Client: My target is a flavodoxin-like domain-containing protein from Methanobacteriaceae: MSILVAYYSRTNVTKKVAESIANQLDADIEEIVPKVKYDGKIGYMRGGKDAISEKIIDLDSLKYNPADYDLIYLGTPVWAGRAATPVISYIKQNEGSFNDVKFFVTAGGSGFEGTIEQLGKYVGKAPLKTLSLTTKQVKRDEFKDELASFIE

My starting minibinder has 90 residues: DEELIQLFFKFMMLQIEKAAKEGMTSEEFGKRLISGFDKDDPLYKEFMKAIKNQPKEELVERFRKVLKKEGYSEEEIEEDAKDFEVFLEN

Co-folded model of the target and the binder:
């Protein structure tokens, strides 16, 4: 089974989860790199605005084609109750190329369900499993059991 | 000046959070940006009071300078400046 982990992370919280998944599964890993800047306080506000308006943005060149993989793990932080704009743009750019999917989502404390629903809508299929983790769980390394269940 | 821009961002962040909690569609949020905000909102009132005697063109130019200092591209600056202008017109 070929596995790809594709994620976006603004503050490295989602990145930490993505790397843990890829390391345990020995999977290829793709960081989604937007051409639009989202760092800093202004970037935080722009991220929220773009997410709620469901804006599609340009991405840097991708290393991997999701169509080459049996299972794709899609990772995103929550921005305004939705997936981060780079992740939705990734899904849109690769429309029709996803086989089986799982979703992992990080947030301060809310917006998980809405984000999962949006991801499923854009991918066009239900995920095999989902994982929702708070920023605190990730920073404190308190997600080992949840991750083990998720990657099964 | 930087305080004024921070007040704008604080107000916009709260509007974004409110839209998310209400389940607002992207179309509905776009209409709110165009048709204006709740003018009874205390943060809206605070911001409008702070800009009362300042030319809008000068405010937009200060906004652009803050974004440029933060390292945003000209395309990003123009997009955000357009949104700021819409906010000032309401």
């Amino acid at each position: 089974m070929s596995i790809l982990v594709a994620y976006y992370s603004r503050t490295n919280v989602t990145k930490k989860v993505a790397e843990s998944i890829a390391n345990q599964l020995d999977a290829d890993i793709e960081e989604i790199v937007p051409k639009v800047k989202y760092d800093g306080k202004i970037g935080y506000m722009r991220g929220g605005k773009d997410a709620i308006s469901e804006k599609i943005i340009d991405l840097d060149s991708l290393k991997y084609n999701p169509a080459d993989y049996d299972l794709i793990y899609l990772g995103t932080p929550v921005w305004a109750g939705r997936a981060a704009t780079p992740v939705i743009s990734y899904i849109k750019q690769n429309e029709g190329s996803f086989n089986d999917v799982k979703f992992f989502v990080t947030a301060g404390g809310s917006g998980f369900e809405g984000t999962i629903e949006q991801l499923g809508k854009y991918v066009g299929k239900a995920p095999l499993k989902t994982l929702s983790l708070t920023t605190k769980q990730v920073k404190r390394d308190e997600f080992k059991d949840e991750l083990a269940s998720f990657i099964e | 000046d930087e305080e004024l821009i921070q007040l704008f961002f604080k107000f916009m962040m709260l509007q974004i959070e409110k839209a998310a909690k209400e389940g607002m569609t992207s179309e509905e949020f776009g209409k709110r940006l165009i048709s204006g905000f709740d003018k009874d909102d205390p943060l809206y009132k605070e911001f409008m009071k702070a800009i009362k005697n300042q030319p809008k063109e000068e405010l937009v130019e200060r906004f652009r300078k803050v974004l440029k200092k933060e390292g945003y591209s000209e395309e990003e600056i123009e997009e955000d400046a357009k949104d700021f202008e819409v906010f000032l017109e309401n």

How does it sit?

Consultant: It has no reliable placement on the target. All structures and outcomes here come from computation, not from measurement.

Client: What about D80E, in the binder's fifth helix?

Consultant: D80 has no dependable contacts to compare. The predicted effect is large and positive. The binder settles into place, with E80 lying against target R46 and forming salt bridges to R46 and K49. Glutamate's extra methylene probably brings the charge within reach of both. This mutant becomes the parent, the base for further mutations.

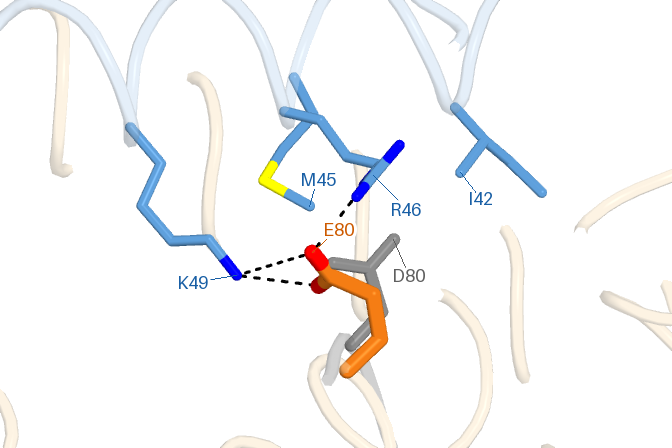
D80E near target R46 and K49, with the old side chain gray, the new one orange and target residues blue. These views use one predicted model apiece and draw its polar contacts as dashes; the description keeps to bonds found in a majority of the models.

Client: And E17V/S26Y/F29S?

Consultant: E17 has no steady partner, while S26 and F29 in helix 2 touch target S53 and I52, respectively. The mutant is predicted to weaken binding greatly. No clear pose remains, perhaps through lost aromatic packing or crowding by tyrosine.

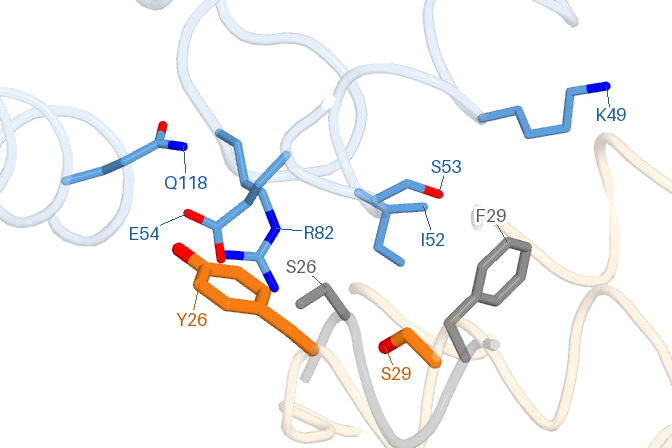
S26Y/F29S overlaid on the parent's pose, near target I52 and S53.

Client: What does E76D do?

Consultant: E76 hydrogen-bonds to the target's K37 backbone and packs against R46 in a salt bridge. The predicted effect is negative. D76 keeps R46 but loses the backbone bond, suggesting insufficient reach in this parent.

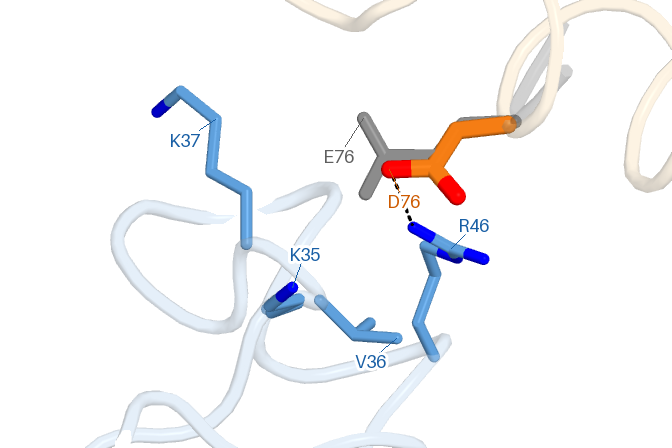
E76D near target K37 and R46.

Client: How about F9A/E17M/Y72E/E76K?

Consultant: F9 touches target I42 and M45; Y72 touches K37, I42 and R46 and bonds to the G43 backbone; E76 holds K37 and R46. E17 has no regular contact. Predicted binding weakens sharply, and the placement becomes uncertain. Losing two rings and putting lysine beside arginine could both contribute.

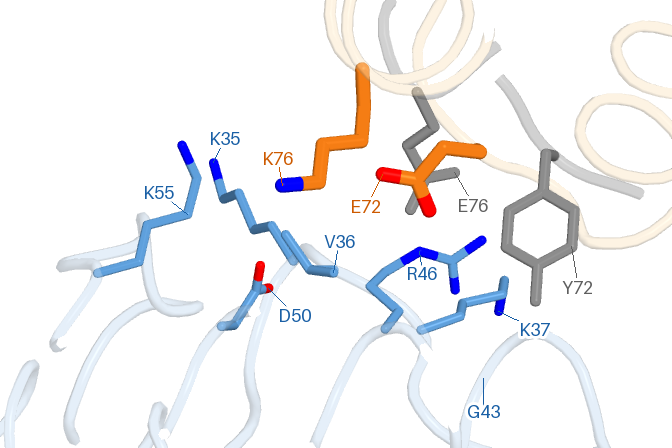
Y72E/E76K near target K37, G43 and R46.

Client: And E17P alone?

Consultant: E17 sits in helix 1 without a lasting target contact. The predicted effect is strongly negative, leaving no trustworthy pose. Proline cannot donate a backbone hydrogen bond, so it probably distorts this interface helix.

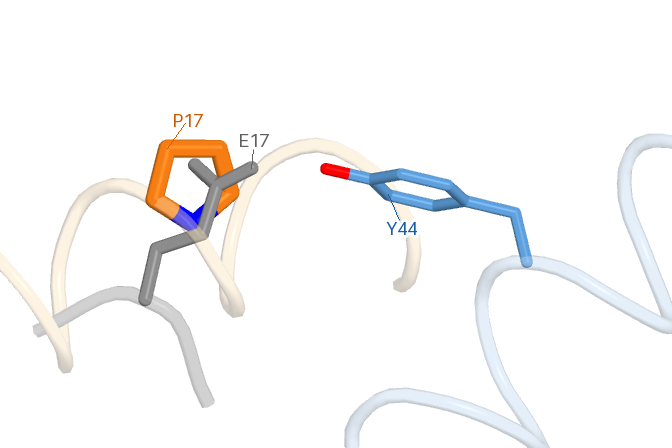
E17P near target Y44.

Client: What about T25S/G30I/Y72F?

Consultant: T25 grazes target R82, G30 has no steady partner, and Y72 meets K37, I42, R46 and the G43 backbone. This mutant is predicted to strengthen binding and becomes the parent. F72 keeps the packing without the hydrogen bond, I30 reaches target S53, and binder F29 and L33 gain target K49. Closer packing along helix 2 may explain it, though no mutation is isolated.

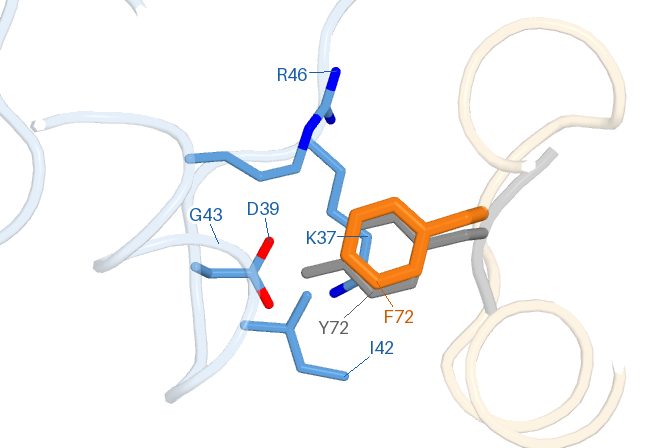
Y72F near target K37, I42, G43 and R46.

Client: And S25N?

Consultant: S25, in a loop, brushes target R82. The predicted effect is negative. N25 brushes it too, while binder F72 loses target R46. The local contacts offer no explanation.

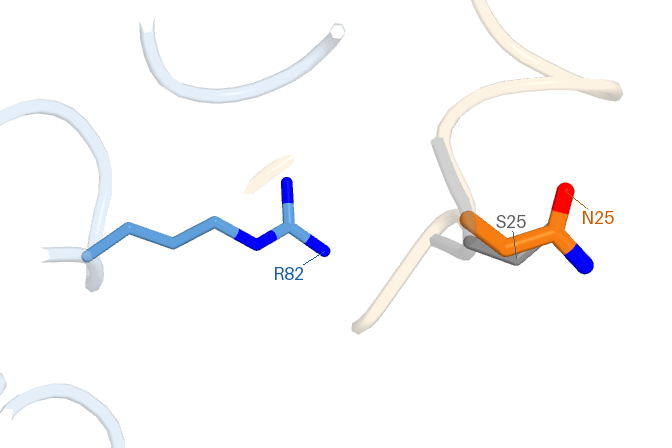
S25N near target R82.

Client: How does I16V fare?

Consultant: I16, in helix 1, rests on target M45, G48 and K49. The mutation is predicted to weaken binding. V16 loses M45, and binder F72 loses target R46. With these neighbors, the smaller side chain may fill the space less well.

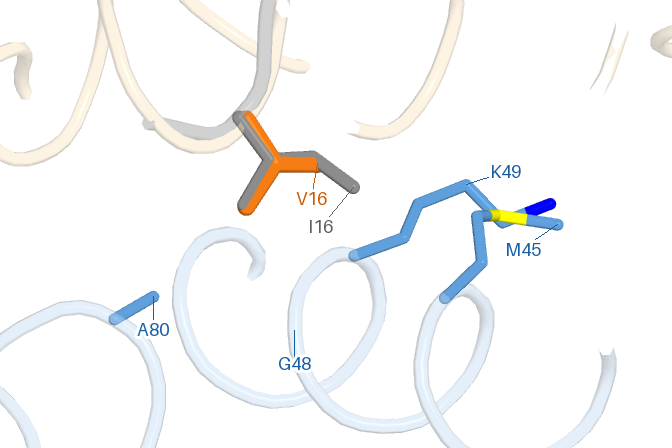
I16V near target M45, G48 and K49.

Client: And Q6D?

Consultant: Q6, in helix 1, only skims target K41. The predicted effect is negative, although D6 forms a salt bridge with K41. Binder F8, F9 and I16 gain target M45, K41 and I52, respectively, but F9 and E70 lose target I42, and F72 loses target R46. The new pairing may pull the binder away from better packing.

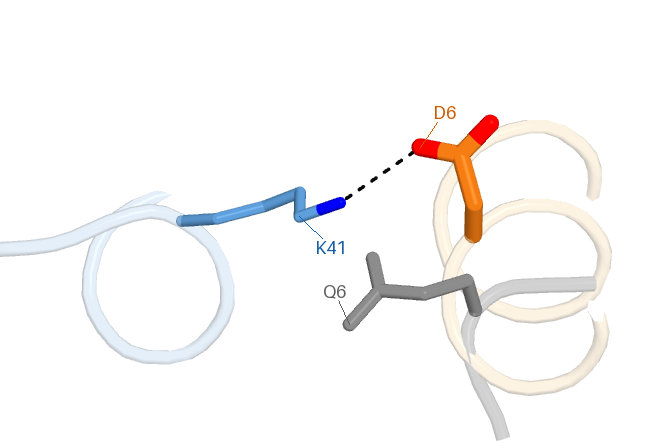
Q6D near target K41.

Client: What about M13I/R62K/E79K/E80M?

Consultant: M13 touches target Y44 and M45, and R62 has no regular partner. E79 pairs with target R46 and K55, and E80 with R46 and K49. The predicted effect is large and negative, with no settled pose. Reversing one acid's charge and neutralizing another probably spoils the match to this basic patch.

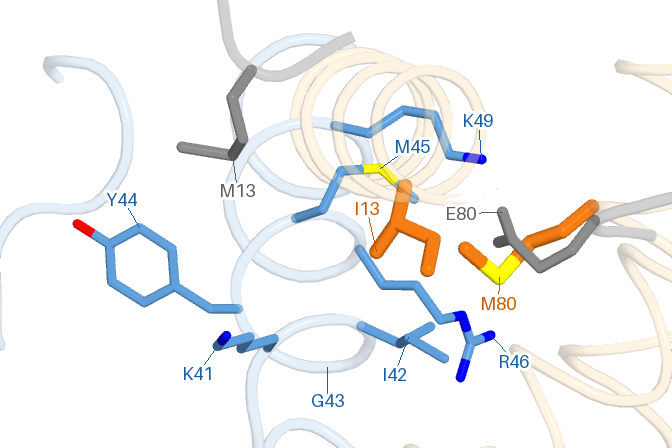
M13I/E80M overlaid on the parent's pose, near target Y44, M45, R46 and K49.

Client: And A20S/E76L/E79M?

Consultant: A20 rests on target A80, E76 holds K37 and R46, and E79 bridges R46 and K55. Binding is predicted to weaken greatly, and the pose becomes unreliable. Leucine and methionine cannot form salt bridges, a likely cause, though A20S may contribute.

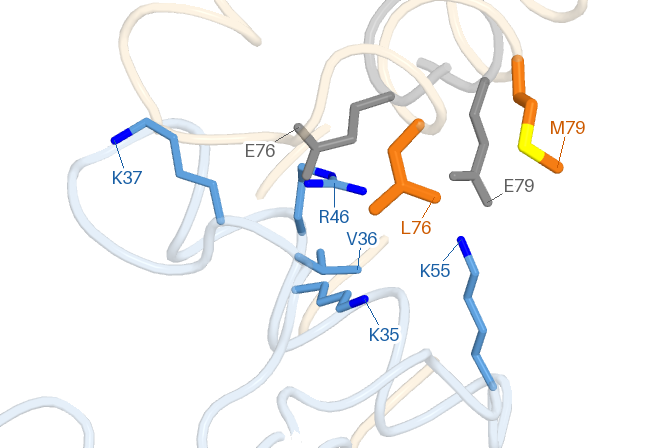
E76L/E79M overlaid on the parent's pose, near target K37, R46 and K55.

Client: How about F9L/F29I/L67A/E80D?

Consultant: F9 covers target I42 and M45, F29 covers K49 and I52, L67 grazes I42, and E80 bridges R46 and K49. The predicted effect is strongly negative. As in the starting design, D80 comes with no defined pose, but three smaller hydrophobic side chains could also matter.

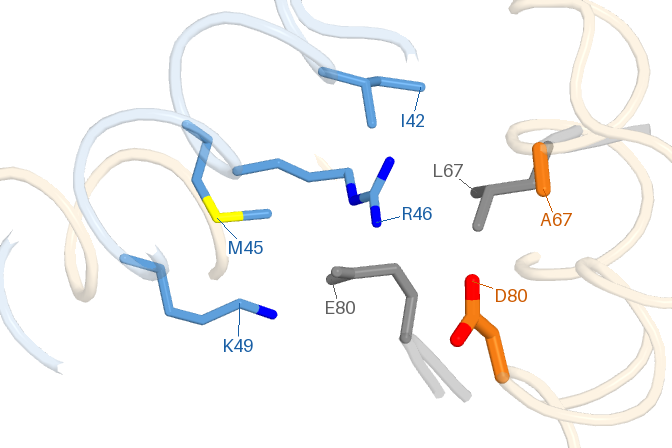
L67A/E80D overlaid on the parent's pose, near target I42, R46 and K49.

Client: And F9Y/L33F/L67G/E80D?

Consultant: F9, L67 and E80 have those same partners, and L33 lies against target K49. Predicted binding weakens sharply, with no dependable placement. The shorter acid is again suspect, and glycine may loosen helix 4.

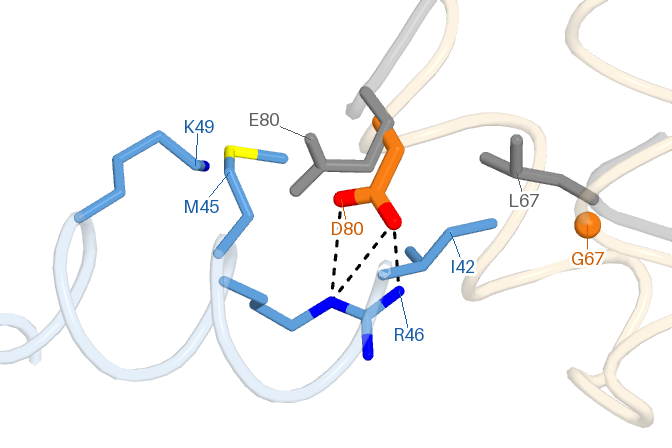
L67G/E80D near target I42, R46 and K49.

Client: What does M12L/L33F/L67I/F72N do?

Consultant: M12 touches target M45, L33 touches K49, L67 skims I42, and F72 covers K37, I42 and R46. The mutant is predicted to weaken binding greatly and cannot be placed reliably. Exchanging a ring for a small polar amide is one plausible cause among four changes.

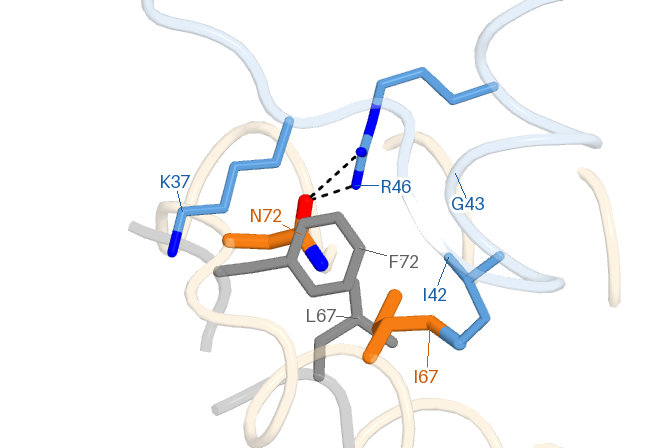
L67I/F72N near target K37, I42 and R46.

Client: And E2D/M13A/I16V/E76D?

Consultant: E2 has no steady partner. M13 touches target Y44 and M45, I16 touches M45, G48 and K49, and E76 holds K37 and R46. The predicted effect is positive, making this the parent. D2 stays free, A13 keeps M45, V16 keeps G48 and K49, and D76 holds both R46 and the K37 backbone. Binder L67 now packs against target I42, while F72 loses target R46. I16V and E76D were each unfavorable alone in earlier parents, so context matters. Perhaps the smaller side chains together let the binder seat differently.

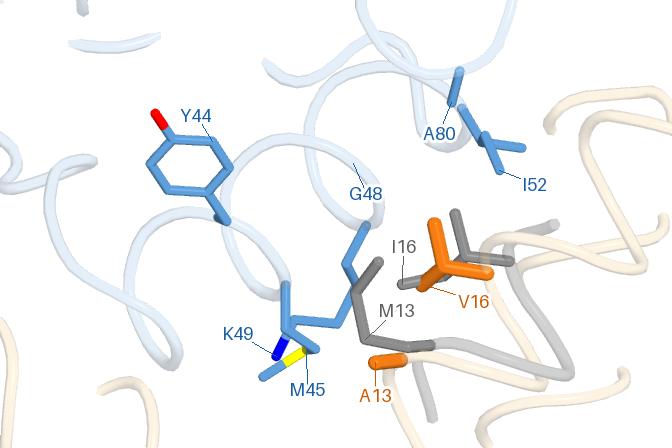
M13A/I16V near target Y44, M45, G48 and K49.

Client: What about F9L/F72Y/D76E/E79K?

Consultant: F9 touches target I42 and M45, F72 touches K37 and I42, D76 holds K37 and R46, and E79 bridges R46 and K55. The predicted effect is large and negative. Y72 adds target R46 and a G43 backbone bond, and E76 keeps the polar links. However, K79 has no steady partner, and binder L9 and A13 both miss target M45. Those losses probably outweigh the gains.

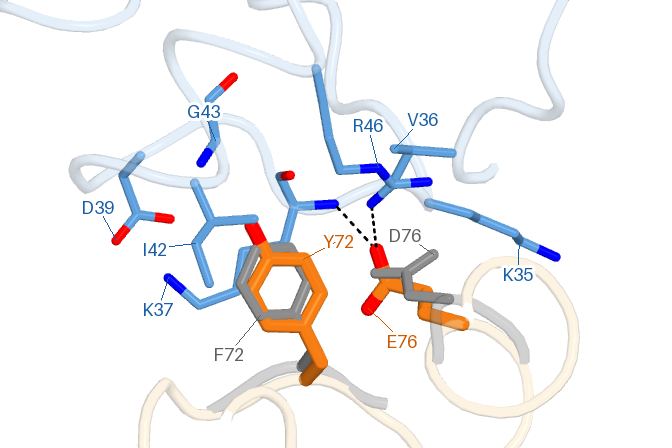
F72Y/D76E near target K37, I42, G43 and R46.

Client: And F29Y?

Consultant: F29 lies against target K49 and I52. The mutation is predicted to weaken binding greatly. Y29 keeps both contacts, but binder L33 loses target K49. The hydroxyl may be hard to accommodate, though the contacts hardly explain so large an effect.

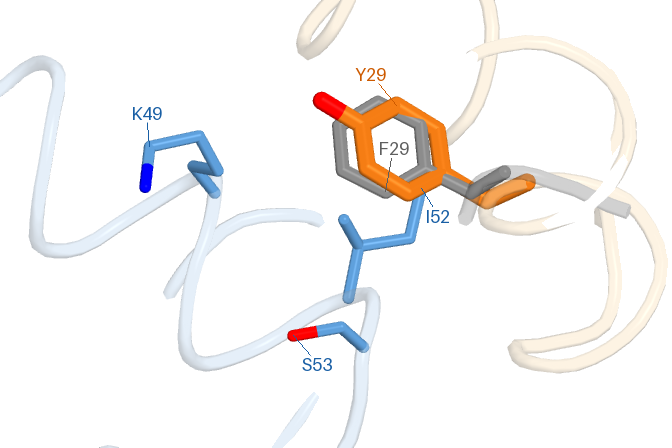
F29Y near target K49, I52 and S53.

Client: Which design is best overall?

Consultant: The one carrying E2D/M13A/I16V/T25S/G30I/Y72F/E76D/D80E: DDELIQLFFKFMALQVEKAAKEGMSSEEFIKRLISGFDKDDPLYKEFMKAIKNQPKEELVERFRKVLKKEGFSEEDIEEEAKDFEVFLEN

Its modelled interface is well defined, and together these mutations are predicted to strengthen binding greatly over the start.

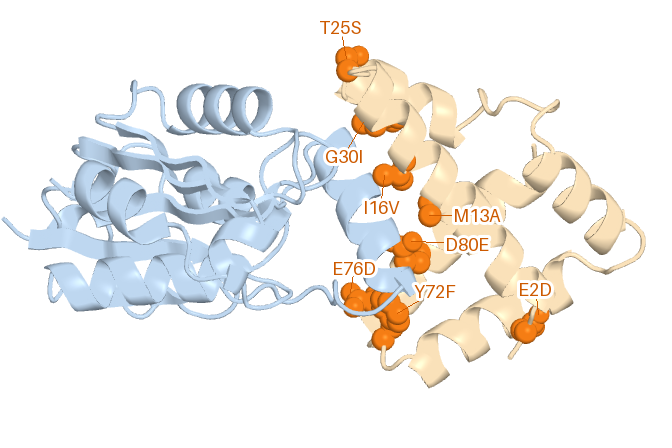
The final complex, with the target pale blue, the binder pale orange and side chains changed from the start as orange spheres.

Client: So what does this target want?

Consultant: The predictions favor acids on binder helix 5, at 76, 79, 80 and 83, facing target R46, K49 and K55. Length matters: glutamate is favored at 80, while the better acid at 76 depends on the rest of the binder.

They also favor nonpolar packing along the target's helix. Binder F9, M12 and A13 meet target M45; binder F9, L67 and F72 meet I42; and binder V16, F29, I30 and L33 cover G48, K49, I52 and S53. At the edge, binder A20 touches target A80, while the M24 backbone and S26 hydrogen-bond to target R82 and the S53 backbone, respectively.

They disfavor proline at 17, tyrosine at 29, asparagine at 25 and aspartate at 6, despite its added salt bridge. Removing the helix 5 acids or the rings at 9, 29 and 72 also looks costly, though that evidence comes only from combined mutations.